# Fitting a minibinder to a DUF2218 protein

The surface covered by the binder in this tutorial is a mostly helical patch on a DUF2218 domain-containing protein from Alcanivoracaceae. Its helices present arginines, histidines, a lysine and a phenylalanine, and a loop adds a glutamate.

Target sequence: MATSNATIETIEGARYLRRLCKHWSHKFAVSFDDTHGEVPFSDEASLTLSATDTALHLQLTHVDADALPQLQQVVVDHLQRFAGDSVLAITWTPG

The starting minibinder, 76 residues long: MESEEERRIRRRREEILKFMASIVEENKSKFSRDDRDDFSDAIMPLEDPTLPFETFLRVFREFLEYFREALRRANQ

Modelled complex:
């Protein structure tokens, strides 16, 4: 079980959390509220989101550490799409 | 080579997408930020030309029901 974490400094964290969770609710059994979300991509992979007034916290978990970079990029691509012209600074660190 | 039927469907998709964008734009000042985000996010997957046309139409009808209700709330 491998874990990867990121913190995005943004005042829009709750907005991105809501949009991302609603987006993936069509495909996965997502649960979320205004500040917390869980996206179970599969039995092997999941995303947890937590939003504060100044940050969006992400945690990716996968049974295979070699799969994390691709999953990280999927998450980054979706968030960057919601951010439009704003550039999000996203750095992943091992958990 | 695109068939005549495929060309007709492609043009119909384009007409519907333009219509959706126009009614959102014409009323955007009445809607909350969350509503405007929801409309934008609902339209985005319909822009995929590989989406089956039956699915496209079903999602479009669902959008209209949501939009109509959101507009009703905004006008109260």

Every structure and binding effect described here comes from computation rather than measurement. The starting design has no reliable predicted placement on the target. Each mutant is built from the best design so far, the incumbent, and compared with it. All mutations are in the binder.

## P45I

Q: Would the P45I mutant hurt the binder's grip on the target?

A: No, predicted binding holds steady, and the starting design remains the incumbent. The new isoleucine, in the binder's second helix, rests against target H23 and H26. Isoleucine generally suits a helix better than proline, but that brings no clear gain here.

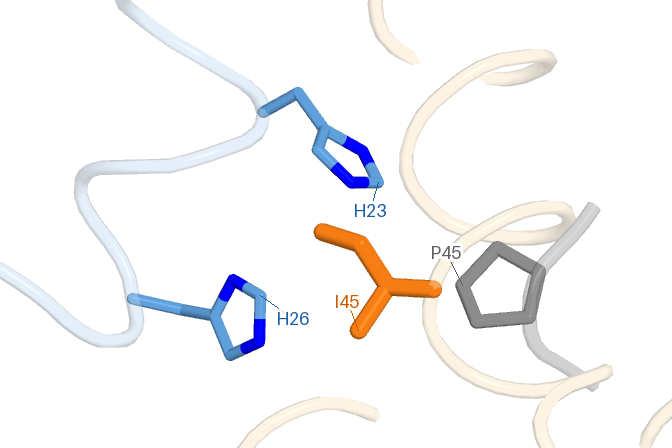
P45I beside target H23 and H26, with the old side chain in gray, the new one in orange and target residues in blue. Dashes in these pictures mark polar contacts in a single prediction; the description keeps to bonds found in a majority of the models.

## R33M

Q: How does R33M rate as a change to binding?

A: Most likely neutral, by the prediction, and it is not kept. Methionine removes a positive charge from the second helix, but the binder still finds no definite position, so there are no contacts to compare.

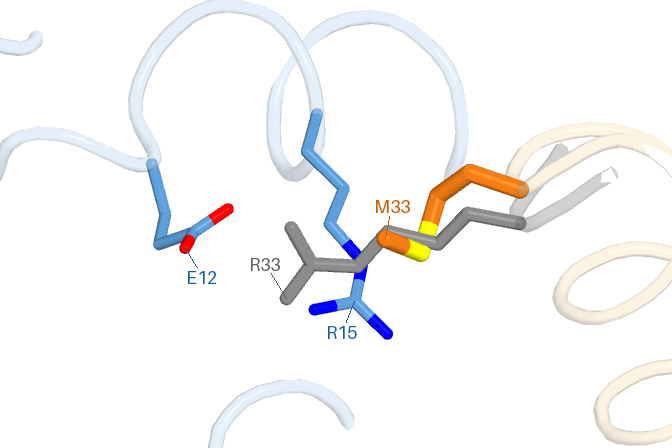
R33M with target E12 and R15.

## D38R and D41N

Q: After D38R and D41N, does binding go down?

A: Yes, predicted binding falls, and the incumbent stays. The second helix loses two acids and gains an arginine, plausibly a poor match for an arginine-rich surface. Neither design docks reliably enough to confirm that.

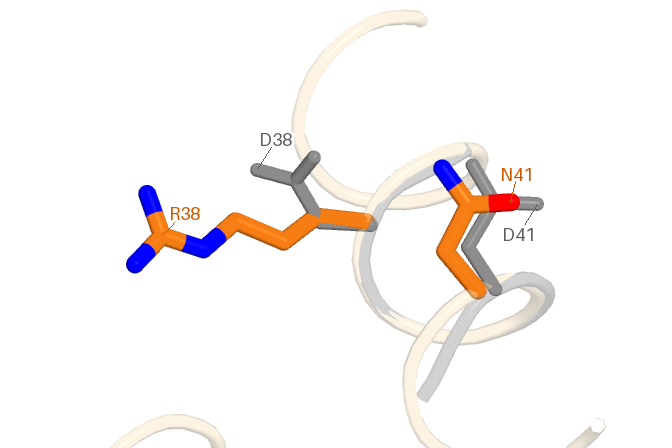
D38R and D41N, with the old binder overlaid on the new pose and no target residue near enough to draw.

## K28R and D41R

Q: Would K28R with D41R loosen the binder's hold?

A: Yes, the pair is expected to weaken binding and is dropped. K28R preserves a charge in the first helix, while D41R reverses one in the second. Repulsion from the target's arginines is possible, but there are no dependable contacts to show it.

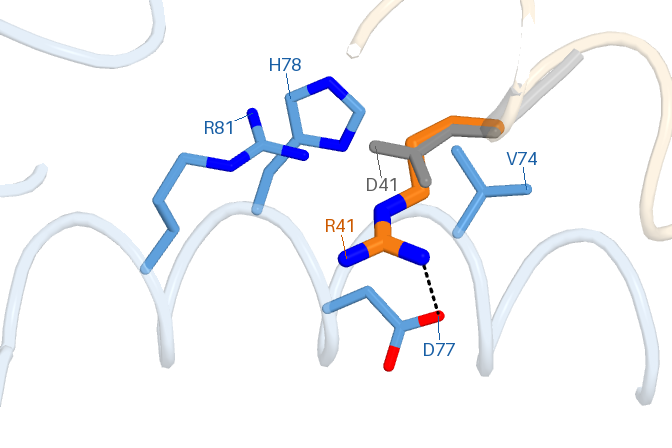
D41R with target V74, D77, H78 and R81, the old binder overlaid on the new pose.

## D34N, D38N and M44L

Q: How should we rate D34N, D38N and M44L together?

A: Probably neutral: computed binding is about the same, and the incumbent stands. In the second helix, two acids become amides and methionine becomes a branched hydrophobic residue. The binder's placement remains uncertain.

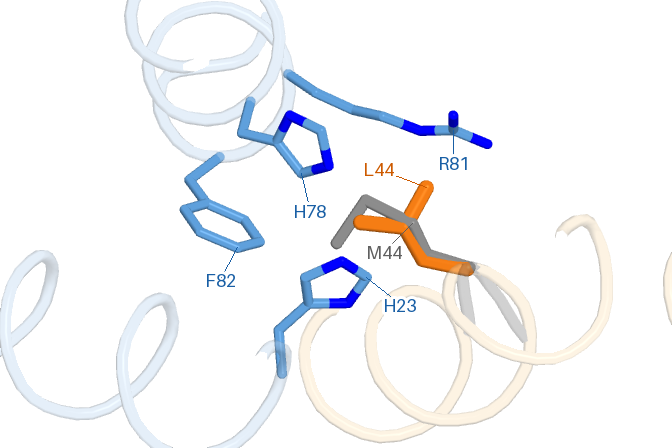
M44L with target H23, H78, R81 and F82, the old binder overlaid on the new pose.

## D37N and D41E

Q: Does binding drop after D37N and D41E?

A: Yes, it is predicted to drop, so neither is kept. These second-helix mutations neutralize one acid and lengthen another. With no settled complex before or after, contacts cannot explain the decline.

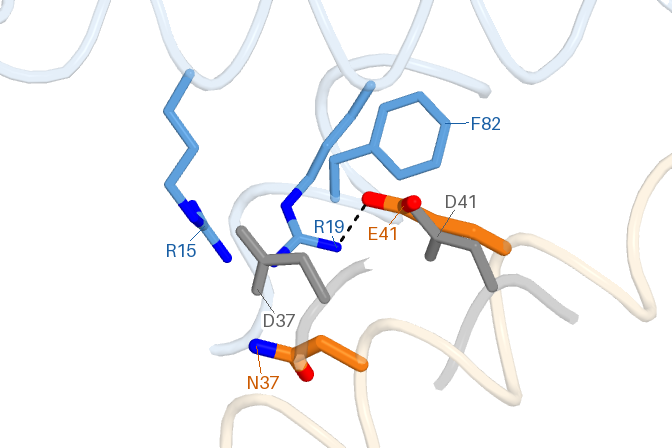
D41E and D37N with target R15, R19 and F82.

## D37E

Q: Would D37E hurt the binder's grip?

A: No, it greatly improves predicted binding, and this mutant becomes the incumbent. The binder now takes a definite position, with E37 in its second helix forming a salt bridge to target R15. Glutamate carries the same charge as aspartate on a side chain one methylene longer, so it may meet the arginine at a better distance or angle.

The rest of the interface now comes into view. Binder D34 pairs with target R15, binder D41 with target R19, binder E47 with target R81, and binder D48 with target K27. Amid these charge pairs, binder M44 and P45 supply nonpolar packing.

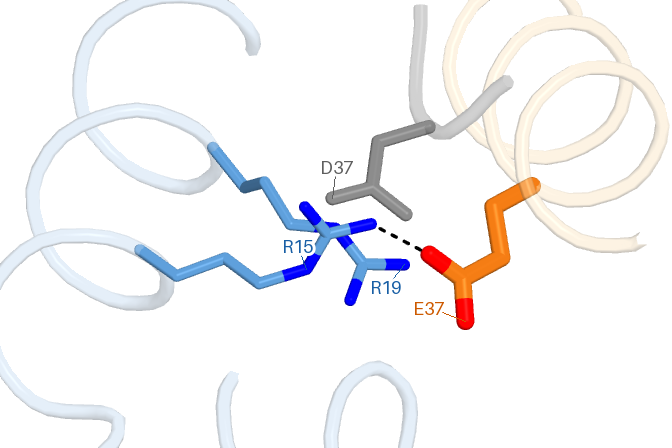
D37E with target R15 and R19.

## D41E and E47M

Q: How do D41E and E47M rate as a modification?

A: Very harmful, most likely: predicted binding falls far, and the D37E design stays. In its second helix, D41 bridges to target R19 and E47 to target R81, whereas the mutant has no reliable placement. Methionine cannot form a salt bridge, and a longer acid may fit poorly at 41, but the two effects cannot be separated.

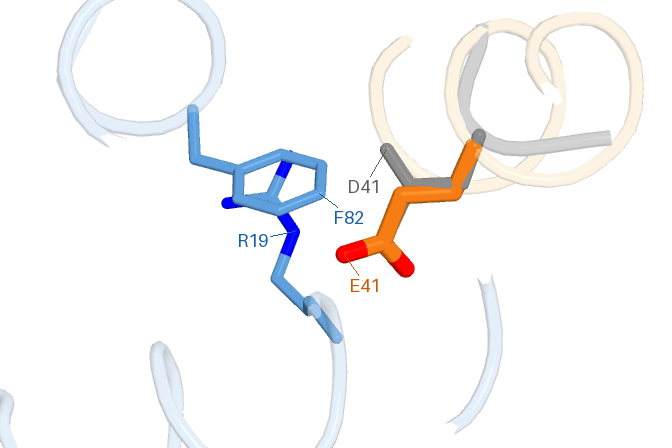
D41E with target R19 and F82, the mutant overlaid on the earlier pose.

## D34Y, D48W and T50D

Q: After D34Y, D48W and T50D, is binding any lower?

A: Yes, modelled binding is lower, and the set is discarded. In the second helix, Y34 leans on target R15 where D34 made a salt bridge. In the following loop, W48 trades a bridge to target K27 for packing against target H23, W24, H26 and K27. D50 turns threonine's hydrogen bond with that lysine into a salt bridge.

Elsewhere, binder R33, E37 and D38 gain contacts with target E12, R19 and R15 respectively, while binder L51 leaves target H26. The new contacts apparently do not repay what is lost.

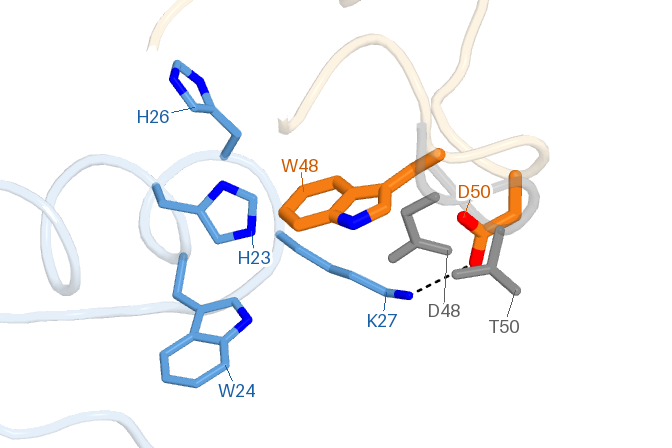
D48W and T50D with target H23, W24, H26 and K27.

## D41A and D48G

Q: Would D41A with D48G weaken the hold on the target?

A: Yes, predicted binding weakens sharply, and the incumbent is unchanged. The acids that paired with target R19 and K27 are gone, and the binder no longer settles in one place. Losing those charge pairs is a likely cause, though glycine may also loosen the loop.

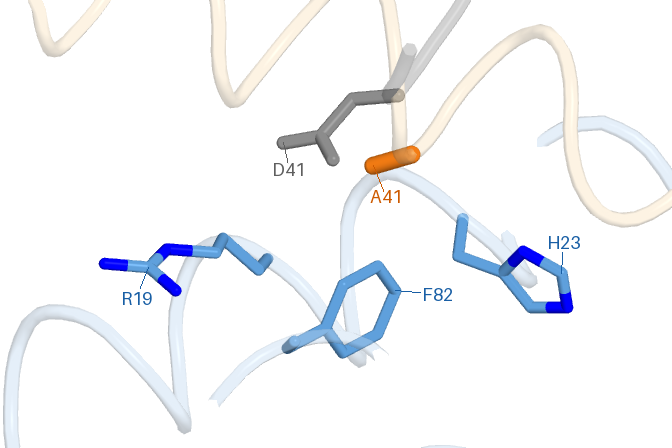
D41A with target R19, H23 and F82.

## M44F and P45I

Q: What rating do M44F and P45I earn together?

A: Beneficial, most likely: predicted binding improves, and both join D37E in the new incumbent. In the second helix, F44 nestles against target H23, H78, R81 and F82, as methionine did, and I45 keeps proline's contact with target H23 and H26. Binder R33 gains a salt bridge to target E12 and binder E37 now lies against target R19, while binder L51 loses target H26.

Since the mutated residues keep their partners, the gain may reflect a snugger fit among the target's rings. P45I alone was neutral, but in the starting design, so M44F cannot take sole credit.

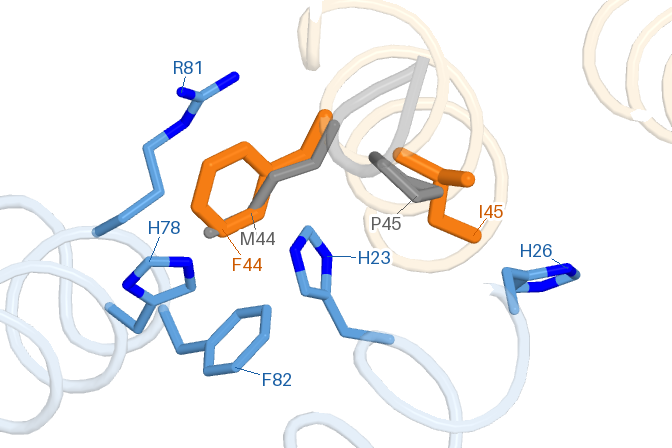
M44F and P45I with target H23, H26, H78, R81 and F82.

## D34P and F44A

Q: Does binding decline with D34P and F44A?

A: Yes, computed binding declines steeply, and both are rejected. A44 only grazes target H23, giving up the ring's packing against target H78, R81 and F82. P34 replaces a salt bridge to target R15 with a backbone hydrogen bond.

Binder D41 also loses target F82, and binder E47 loses target R81, although binder D38 gains bridges to target R15 and R18. The space left by the ring is a plausible cause, but proline may disturb the helix too.

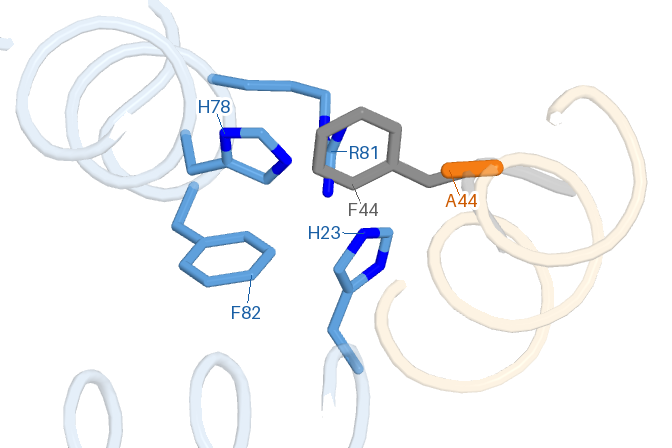
F44A with target H23, H78, R81 and F82.

## E37D and I45E

Q: Would E37D with I45E hurt the grip?

A: Yes, binding is expected to be far weaker, so the incumbent stays. D37 still bridges to target R15 and R19, as E37 does, so its partners alone do not explain the loss. E45 touches and hydrogen-bonds to target H26 but lacks isoleucine's contact with target H23.

Binder D34 and E47 lose their bridges to target R15 and R81, while binder D38 picks up target R18 and K22. A shorter acid at 37 and a charge at 45 may together shift the helix into a poorer fit.

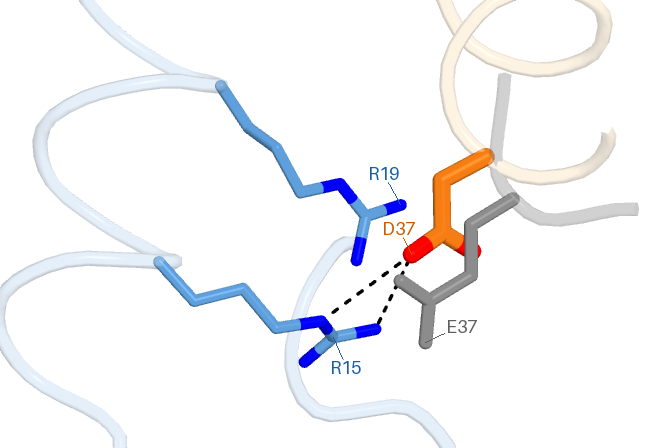
E37D with target R15 and R19.

## R33M, R58K and V59A

Q: How do R33M, R58K and V59A rate for binding?

A: Probably harmful, according to the prediction, and none is kept. M33 makes no lasting contact, which removes arginine's unfavorable closeness to target R15 but also its salt bridge with target E12. In the third helix, K58 loses a faint touch on target H26, and A59 only brushes that histidine where valine packed against it. These losses may add up.

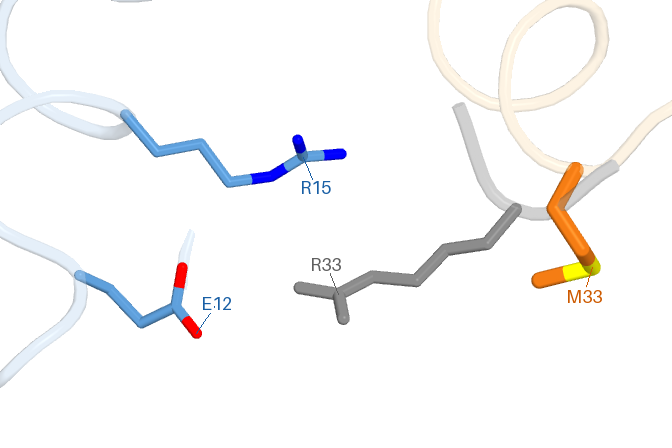
R33M with target E12 and R15.

## D38Y, L46N and E69R

Q: After D38Y, L46N and E69R, does binding go down?

A: No, predicted binding goes up instead, and all three enter the incumbent. Positions 38 and 46 lie in the second helix and 69 in the third. None holds a persistent contact with the target before or after, so direct contacts do not explain the gain.

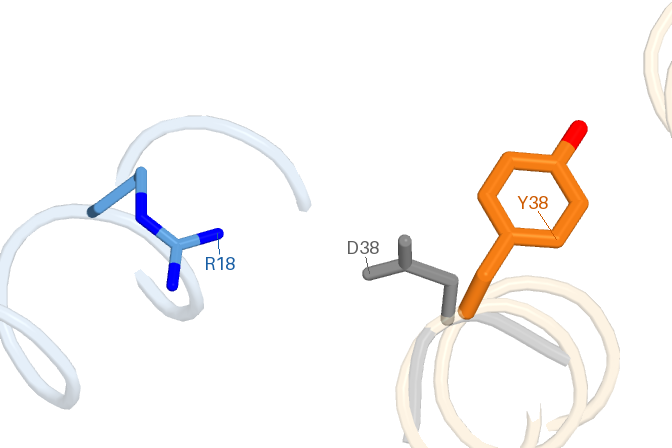
D38Y with target R18.

## R33K, D34V and D48L

Q: Would R33K, D34V and D48L cost the binder some grip?

A: Yes, a great deal in the prediction, and the set is dropped. In the current incumbent, R33 sits near the like charge of target R15, D34 has no stable partner, and D48 bridges to target K27. The mutant has no dependable position. Removing the loop's acid is a reasonable suspect, though it is not tested alone.

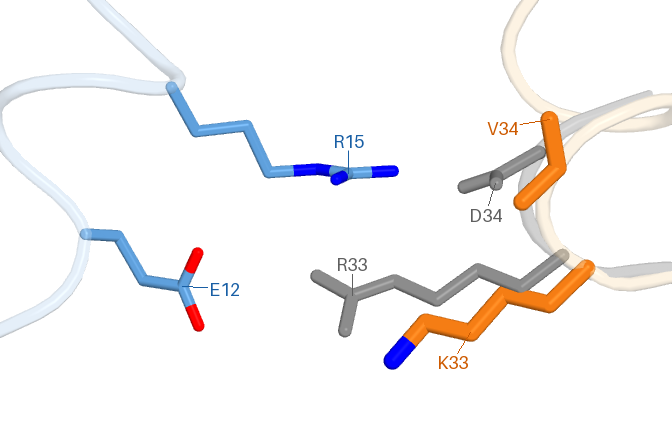
R33K and D34V with target E12 and R15, the mutant overlaid on the earlier pose.

## D34Q, F44W and T50N

Q: How should we rate D34Q, F44W and T50N?

A: Most likely very harmful to predicted binding, so the incumbent stands. Its D34 has no regular partner, but F44 fits against target H23, H78, R81 and F82, and T50 hydrogen-bonds to target K27. The mutant no longer docks convincingly. Tryptophan may be too bulky for that site, though the other mutations could contribute.

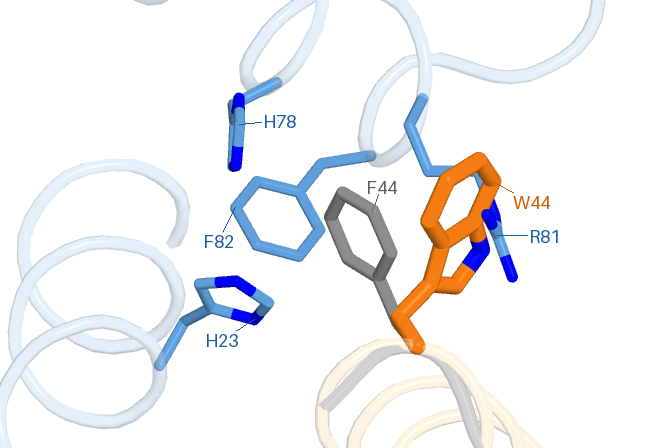
F44W with target H23, H78, R81 and F82, the mutant overlaid on the earlier pose.

## E37A

Q: Does binding fall after E37A?

A: Yes, modelled binding falls a long way, and glutamate is retained. In the incumbent, E37 forms salt bridges with target R15, R18 and R19 and rests against the last of these. Alanine offers neither charge nor length, and this mutation alone leaves the binder without a clear placement.

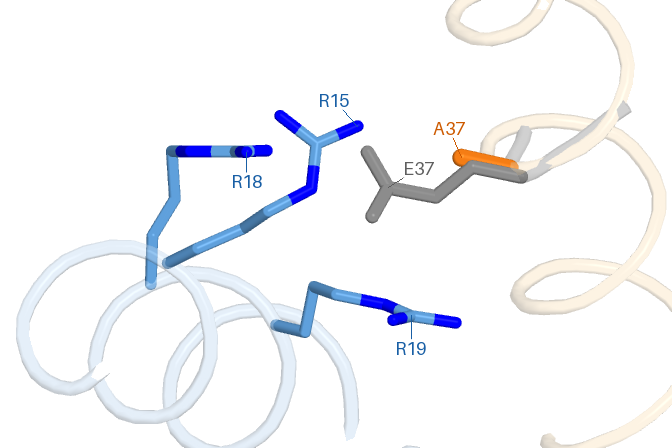
E37A with target R15, R18 and R19, the mutant overlaid on the earlier pose.

## E37W

Q: Would E37W hurt the binder's hold on the target?

A: Yes, it is predicted to weaken binding severely and is not kept. Tryptophan can stack against arginine, but it cannot reproduce glutamate's salt bridges to target R15, R18 and R19, and the placement again becomes uncertain. Bulk appears to be no substitute for a well-placed charge.

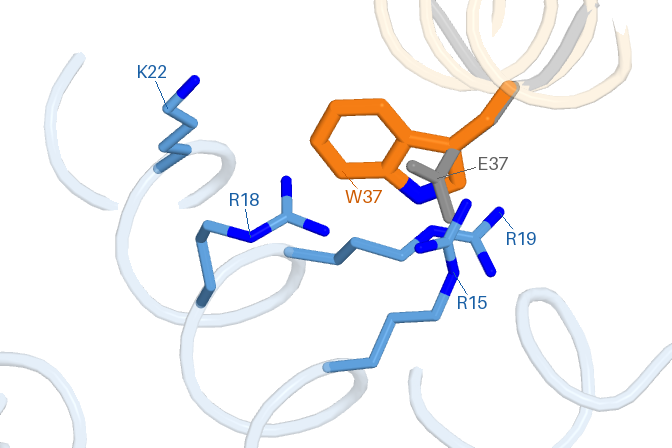
E37W with target R15, R18, R19 and K22, the mutant overlaid on the earlier pose.

## The design with D37E, D38Y, M44F, P45I, L46N and E69R

The best design overall carries these six mutations. It is predicted to bind far better than the starting design, with a confidently modelled interface.

Final sequence: MESEEERRIRRRREEILKFMASIVEENKSKFSRDDREYFSDAIFINEDPTLPFETFLRVFREFLEYFRRALRRANQ

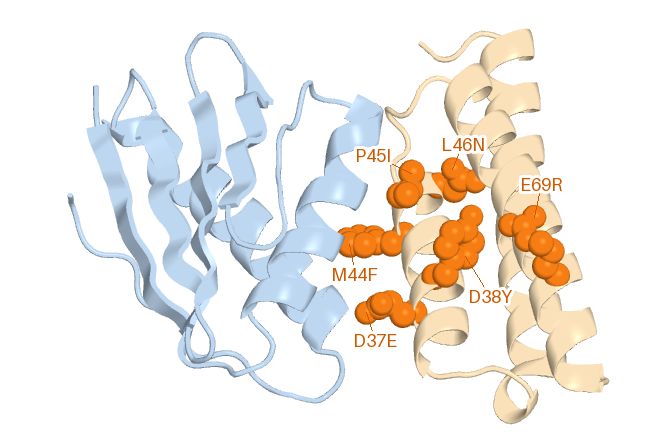
The whole final complex, with the target in pale blue, the binder in pale orange and side chains that differ from the start as orange spheres.

## What this target wants from a binder

The predictions favor an acidic helix with a compact hydrophobic patch. The clearest preference is glutamate at binder position 37, facing target R15, R18 and R19. Aspartate, alanine and tryptophan each fare far worse in comparisons that differ only there.

The other preferences rest on grouped mutations and are less certain. On the polar side, the predictions favor binder D41 against target R19 and F82, binder E47 against target R81, and the binder's loop residues D48 and T50 against target K27. For packing, they favor phenylalanine at binder position 44, among target H23, H78, R81 and F82, alongside isoleucine at 45 on target H23 and H26.

They argue against replacing the acids at binder positions 41, 47 and 48, putting alanine or tryptophan at 44, or placing glutamate at 45. Overall charge is a poor guide, since the set containing D38Y and E69R makes the binder less negative yet improves predicted binding. What seems to matter is an acid of suitable length where it meets the target's arginines or lysine.